# Redesigning a minibinder against an Arc family protein

## The sequences and the site

The target was an Arc family DNA-binding protein from Delftia acidovorans, or possibly one domain of it: MASEDVQTNLRLPSELKERLVASAAANNRSLSAEVASRLEASFAGSTEAQDLKNEMLLTRLHLQVSRAEQALLEAKATERDLLDIFEMLNGARAPKDDVEEANQDHLQALQRVRLAEEHVARLRAELDRLEARIGTGAGA

The starting design was a minibinder of 80 residues: MLSEEEKEELIRDLEEAFEEFWEELEEALEGRSPEERERIRRKFKKQAAAFLKVFRKHPSAGAKEQFEYFKEQFLKILER

Co-folded model of the target and the binder:
């Protein structure tokens, strides 16, 4: 059905009514048209501000996820390099202390990979929750 | 037992061997992108530095055999 204008009676502070009357006259329209226009702008501005805030939050979190994923890739590359060094020294029969040091360096890098994986997982979960909240609220 | 001068010569010879191997490898990699060549260069520098760090602590007459093992392992790494 097409929208219909309906009569609604409101009580307003007299000073506010005077401001609306003056603004309506300046815009060459009725008081009712002036109030409707301002209410529509208010709803559009409130929805628009919320949409912008949500977009900024999503963008920031996506950037954080991307940065964390890049850090994970770098951690994996470092762990692989150190594993290769350990295997090279071990196979070349380097002194046992040096082989063990390389093994410990590799194990430390592996731990950093695990921590980076956990960080990515936490950020991904946060992003999923944010997307769910925004999708649920958008329909209301 | 190796004299200090003999140890220094072994280290210098090994360092030169690494440089020669890199030059040969770099020629073989001319068909790869500049980005891939730089990645391989960084990996080589890390592996060689780790090997040389150990060798400088304990220079030994077996350095050539150990270096040949390094070359074989590095080439395998590039295949991955």
């Amino acid at each position: 059905m097409a929208s219909e204008d309906v009569q609604t009676n409101l009580r307003l502070p007299s000073e506010l009514k005077e401001r609306l009357v003056a603004s309506a006259a300046a815009n060459n329209r009725s008081l009712s048209a002036e109030v409707a226009s301002r209410l529509e702008a208010s709803f559009a501005g409130s929805t628009e501000a919320q949409d912008l805030k949500n977009e900024m939050l999503l963008t920031r979190l996506h950037l954080q996820v991307s940065r964390a994923e890049q850090a994970l890739l770098e951690a994996k590359a470092t762990e692989r390099d150190l594993l290769d060094i350990f295997e090279m020294l071990n196979g070349a029969r380097a002194p046992k202390d040096d082989v063990e040091e390389a093994n410990q360096d590799h194990l430390q890098a592996l731990q950093r990979v695990r921590l980076a994986e956990e960080h990515v997982a936490r950020l991904r979960a946060e992003l999923d929750r944010l997307e769910a909240r925004i999708g649920t609220g958008a329909g209301a | 037992m190796l004299s200090e001068e003999e140890k220094e010569e072994l280290i210098r010879d090994l360092e030169e061997a690494f440089e020669e191997f890199w030059e040969e490898l770099e020629e073989a990699l001319e068909g790869r992108s500049p980005e891939e060549r730089e990645r391989i260069r960084r990996k080589f520098k890390k592996q060689a530095a780790a090997f040389l760090k150990v060798f400088r602590k304990h220079p030994s007459a077996g350095a050539k055999e150990q270096f040949e093992y390094f070359k074989e392992q590095f080439l395998k790494i590039l295949e991955r």

The site comprised two helical stretches of the target and the loop between them. Target D81 and D84 formed an acidic patch at one end and D98 and E101 another at the opposite end, with nonpolar I85, M88 and L89 in between. The binder met this surface mainly through its helices 2 and 3.

All structures and effects on binding described here came from computation, and none from experiment. In each round, mutations were made in the best binder so far, the incumbent, and the variant was compared with it.

## The binder residues facing the acidic patches

Round 1 introduced K43D/A50S. Binder K43 had formed salt bridges with target D81 and D84, and A50 had rested against target I85. Predicted binding was much weaker, and the variant could not be placed reliably on the target. An aspartate facing two others would be expected to repel them, although the polar serine may have contributed.

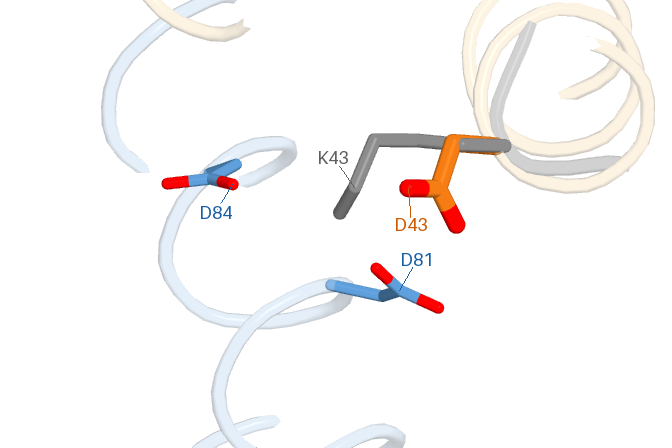
K43D near target D81 and D84, overlaid on the incumbent's pose, with the old side chain gray, the new one orange and target residues blue. In every panel, a dashed line is a polar contact in that particular model; some don't hold up in repeat predictions, and the text doesn't count them.

In round 2, K57I/R80I replaced the binder's partners for target D98 and D84, respectively. The pair was predicted to be very damaging, and no dependable binding mode emerged. Isoleucine cannot form a salt bridge, so the loss of positive charge at both ends of the site was a plausible cause.

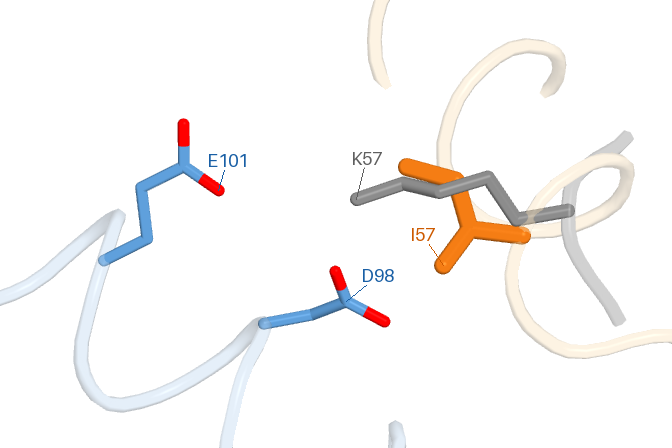
K57I near target D98 and E101, overlaid on the incumbent's pose.

Round 3 made the single mutation K43L, at the lysine that bridged target D81 and D84. The modelled interaction got weaker, and the binder's placement became uncertain. Since leucine adds no negative charge, simply losing the lysine appeared to carry a cost.

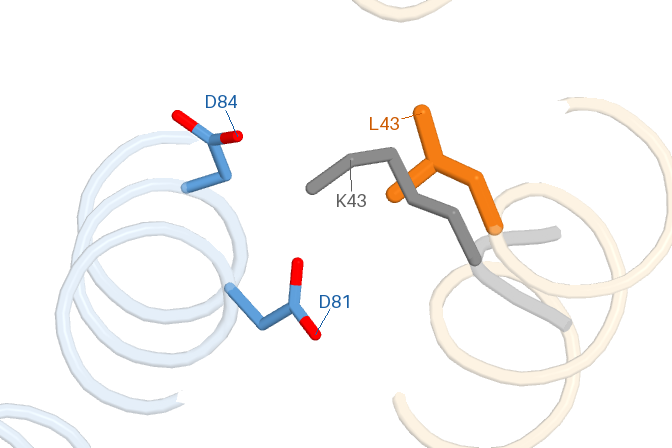
K43L beside target D81 and D84.

Round 4 combined K43F/K57I/R80L, at three binder residues that had paired with target D81, D84 and D98. Predicted binding was far weaker, with no well-defined complex. The individual effects could not be separated, but nonpolar side chains probably offered these aspartates little in return for the water they would displace.

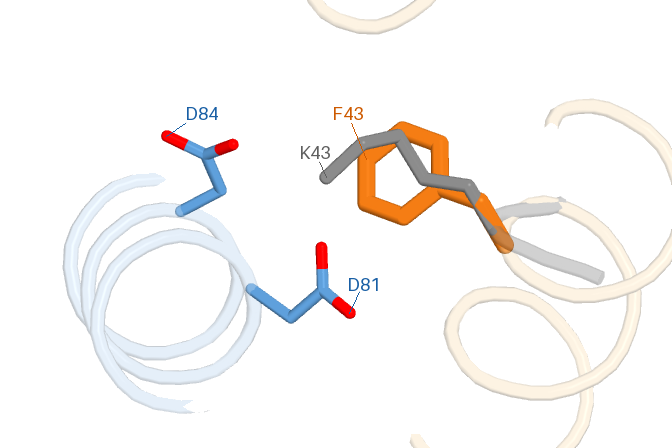
K43F near target D81 and D84, overlaid on the incumbent's pose.

Round 5 tested K46L/K57R, replacing lysines that had formed salt bridges with target D81 and D98. The combination was predicted to be advantageous and became the incumbent. Binder L46 lay against target D81, which gained a salt bridge from binder R42, while R57 reached both D98 and E101 on the target. Binder Q47 lost contact with target I85, as did Y69 with target M88. Position 46 may have been able to give up its charge because a neighbour took over, though neither mutation could be credited alone.

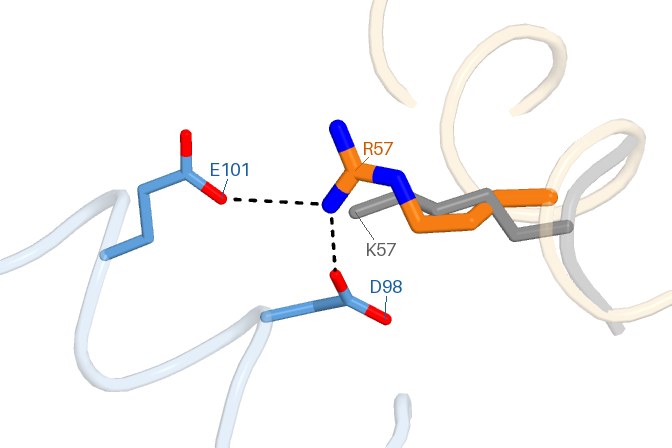
K57R beside target D98 and E101.

Round 6 applied R42M/L46T/F70W. Binder R42 and L46 had both engaged target D81, and F70 had touched target M88. The modelled interaction got much weaker and yielded no trustworthy arrangement. Removing another charged partner of target D81 could account for this, as could crowding by the larger tryptophan.

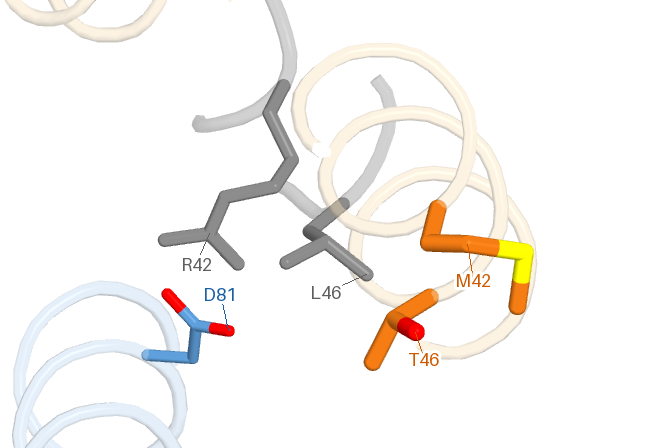
L46T and R42M near target D81.

## The surface around target I85 and M88

In round 7, A50W put a large ring in place of the methyl group that had touched target I85. It was predicted to be harmful. Binder W50 nevertheless reached target I85, L89, E101 and A102, and Q47 regained target I85. These added contacts did not explain the result; one possibility was that the ring kept the two proteins from seating closely.

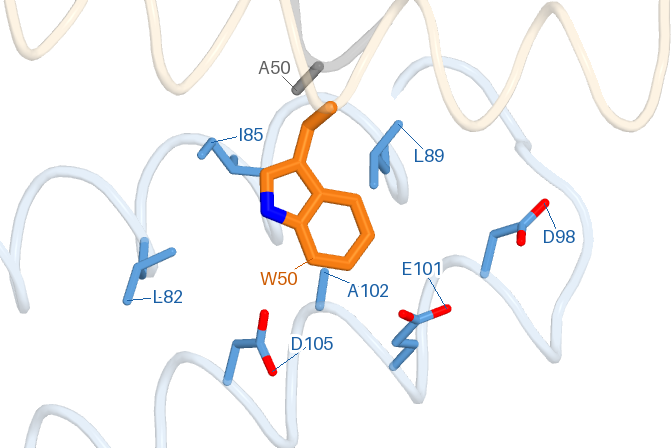
A50W among target L82, I85, L89, D98, E101, A102 and D105.

Round 8 paired R57N/Q73Y. Binder R57 had bridged target D98 and E101, and Q73 had touched target G91. Predicted binding was essentially unchanged, so the incumbent stayed. N57 made no lasting contact, whereas Y73 lay against target E87 and M88 and formed hydrogen bonds with E87 and the D84 backbone. Binder Y69 also recovered target M88. A gain at position 73 may have offset a loss at 57, although both effects could have been small.

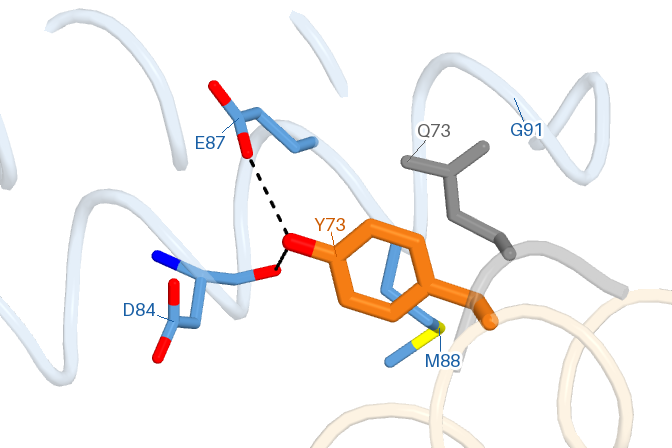
Q73Y beside target D84, E87, M88 and G91.

Round 9 introduced V54G/R57K/F70W. Binder V54 had packed against target L89 and D98, R57 had paired with target D98 and E101, and F70 had met target M88. Together the mutations were predicted to be highly damaging, and the binding geometry was left unresolved. Glycine removes packing surface and tends to destabilize helices, making it a likely contributor. F70W, shared with round 6, was also suspect.

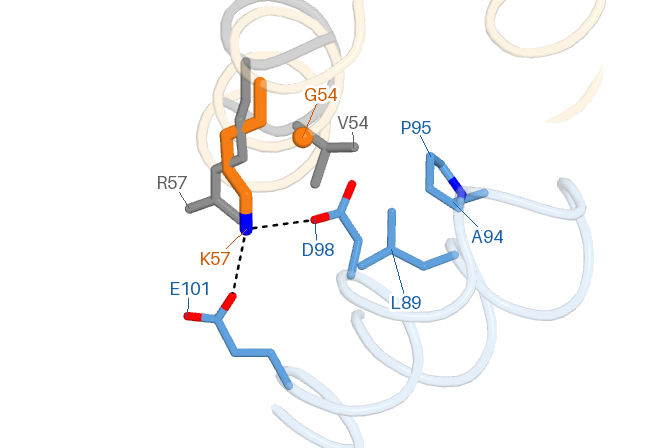
R57K and V54G near target L89, A94, P95, D98 and E101.

Round 10 made Q73F alone, at the glutamine that touched target G91. Predicted binding was stronger, and the mutation was carried forward. The phenyl ring covered target D84, E87 and M88; binder Q47 returned to target I85 and Y69 to target M88, while K43 lost its bridge to target D84. Because phenylalanine has no hydroxyl, the benefit probably came from aromatic packing, without need of the hydrogen bonds that tyrosine had made.

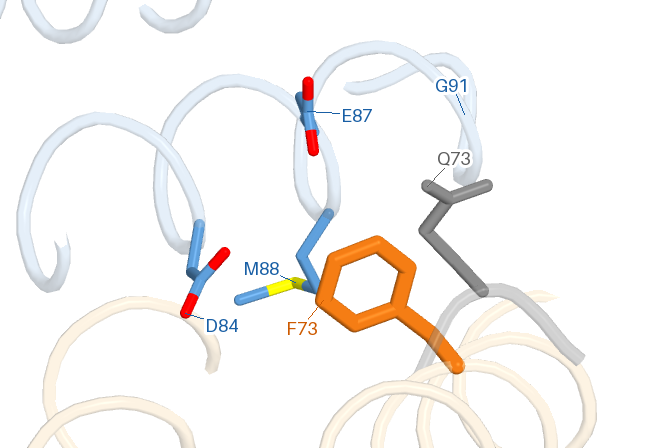
Q73F beside target D84, E87, M88 and G91.

In round 11, F51Y/Y69M/I77A altered three packing residues of the binder. F51 had touched target M88, Y69 had covered target M88, G91 and A92, and I77 had met target D84. The modelled interaction got far weaker, with no credible docking. A hydroxyl added near the target methionine, a lost ring and a shortened side chain could each have loosened the fit.

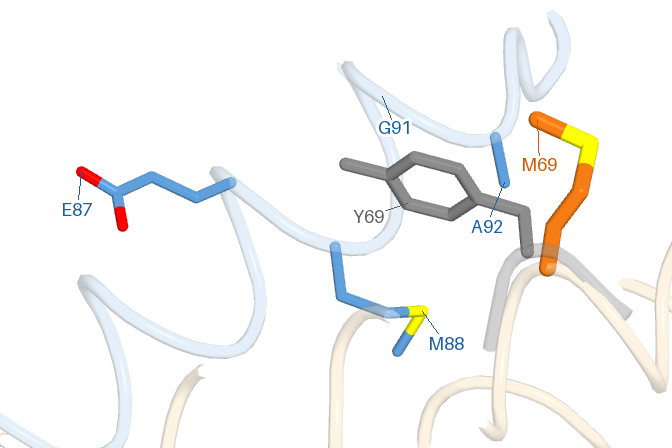
Y69M near target E87, M88, G91 and A92.

Round 12 tested A50M/F51L/Y69Q, where the original residues had faced target I85, M88 and the stretch from M88 to A92, respectively. This set was predicted to be very harmful, and the binder's position could not be established. It removed two rings around target M88 and added bulk at position 50, either of which might have spoiled the shape match.

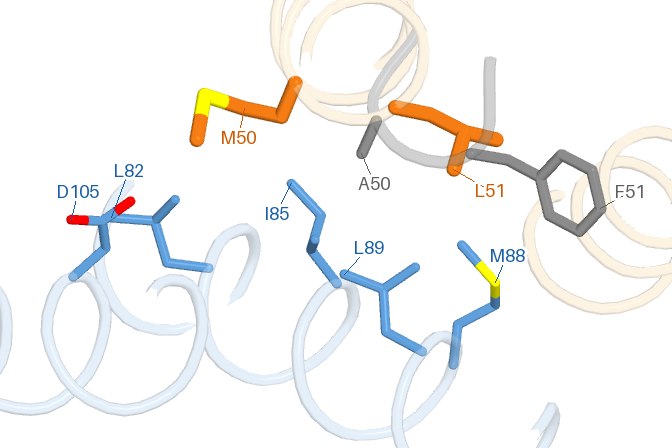
A50M and F51L near target L82, I85, M88, L89 and D105.

Round 13 combined Q47N/F73W/I77L. All three original residues had touched target D84, with Q47 also reaching target I85 and F73 reaching target E87 and M88. The modelled interaction got stronger, and the variant became the incumbent. W73 lay against target D84 and M88, but N47 only grazed target D84, I85 and M88, and L77 just brushed D84. Binder K43 and K53 lost salt bridges to target D81 and E101, respectively, and Y69 left target M88. The sparser contacts did not account for the gain. The broader indole may have fitted better, but it was not tested alone.

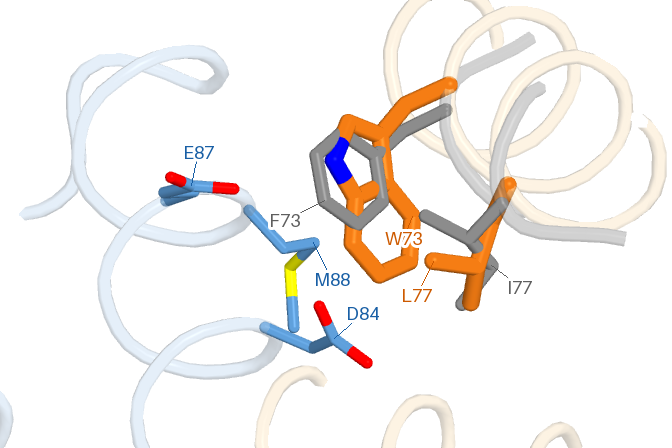
F73W and I77L beside target D84, E87 and M88.

## Positions on binder helices 2 and 1

Round 14 made R57K, at the arginine spanning target D98 and E101. The exchange was predicted to be harmless, with no clear gain, and was not retained. Lysine kept only the bridge to target D98, suggesting that the second bridge added little in this design. Arginine therefore could not be assumed to explain round 5.

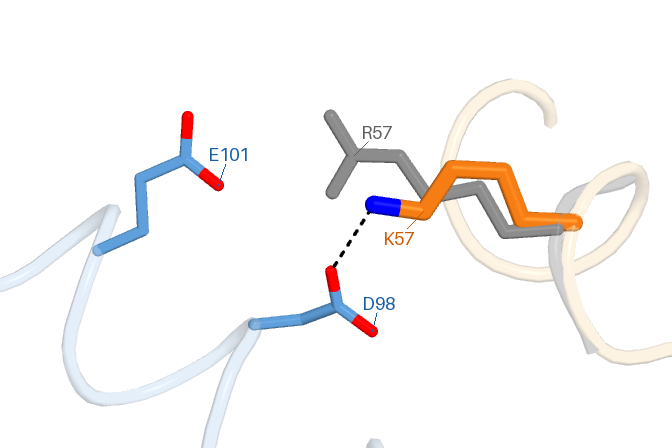
R57K beside target D98 and E101.

Round 15 introduced L46W/A50S/F51L, at binder residues that had touched target D81, I85 and M88, respectively. Predicted binding was weaker. W46 shifted to target I85, while S50 and L51 kept their predecessors' partners. Binder K43 and K53 regained bridges to target D81 and E101, and Q66 formed a hydrogen bond with the target R93 backbone. The contacts offered no clear explanation, though serine and leucine may have matched the nonpolar surface less well.

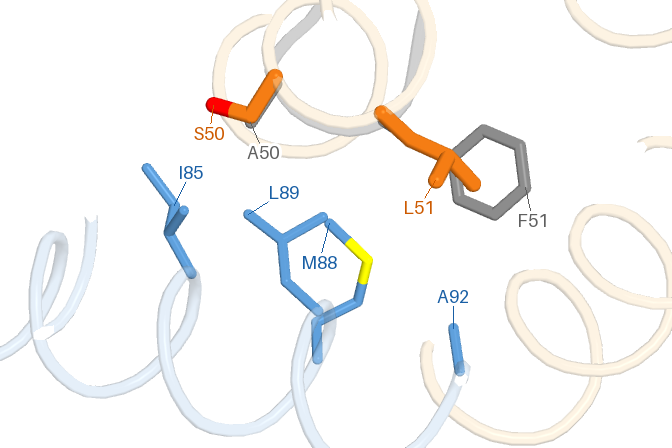
A50S and F51L near target I85, M88, L89 and A92.

In round 16, E8R/E9R reversed two charges on binder helix 1, where neither glutamate had persistently touched the target. The mutations were predicted to be tolerated but brought no advantage, and the incumbent stood. The arginines also stayed clear of the target, so positive charge appeared to offer little at a distance from the acidic patches.

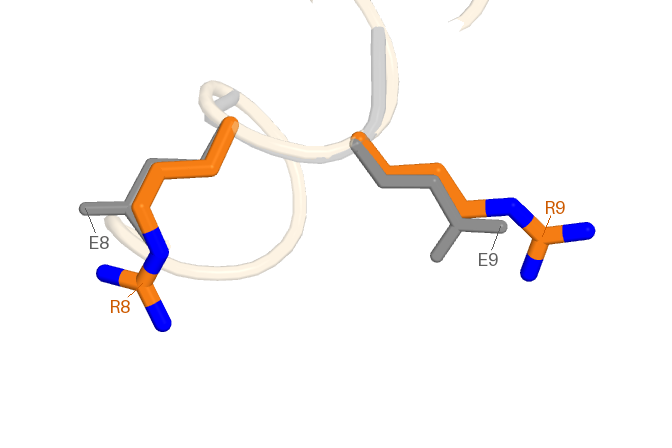
E8R and E9R, with no target residue close enough to be drawn.

Round 17 joined E8R/R57K, at a binder residue without lasting contacts and one that bridged target D98 and E101. The modelled interaction stayed about the same, and neither mutation was kept. R8 remained away from the interface and K57 paired with target D98, consistent with two individually minor changes.

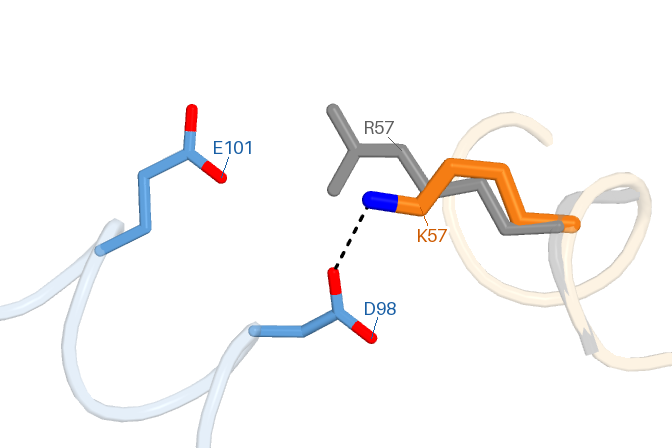
R57K beside target D98 and E101 in the E8R/R57K variant.

## The interface as a whole

The best design was the incumbent from round 13, which differed from the start by K46L/Q47N/K57R/Q73W/I77L: MLSEEEKEELIRDLEEAFEEFWEELEEALEGRSPEERERIRRKFKLNAAAFLKVFRRHPSAGAKEQFEYFKEWFLKLLER

Its predicted binding was much stronger than that of the starting design, and its interface was modelled with confidence. In the final model, binder K43 paired with target D84, although its salt bridges had come and gone between models. Binder H58 touched target P95 and formed a hydrogen bond with D98, and binder Q66 formed one with the target A92 backbone.

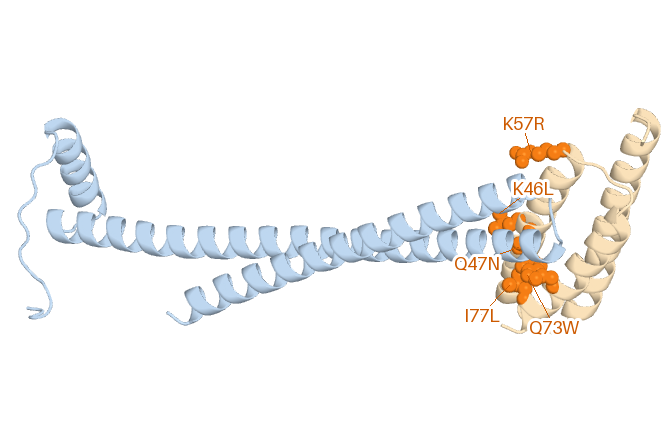
The final complex, with the target pale blue, the binder pale orange and side chains that differ from the start shown as orange spheres.

The predictions favored a nonpolar centre flanked by positive charge. Facing target D81 and D84, they supported lysine at binder position 43, accompanied by binder R42 and R80, even though the latter lay near the target's own R80. Leucine was acceptable at position 46. Facing target D98, arginine and lysine served about equally at position 57.

In the centre, the predictions favored an aromatic residue at binder position 73, against target D84 and M88. Phenylalanine helped on its own, and tryptophan belonged to the best combination. They also supported keeping small A50 against target I85, V54 against target L89, F51 and F70 around target M88, and Y69 over target G91 and A92, although of these only position 50 was changed in isolation.

The changes they disfavored were removing several basic residues from the interface, replacing binder K43 with an acidic or nonpolar residue, adding bulk at position 50, and altering several residues around target M88 and L89 at once. Neither extra positive charge away from the site nor additional contacts as such ensured stronger predicted binding.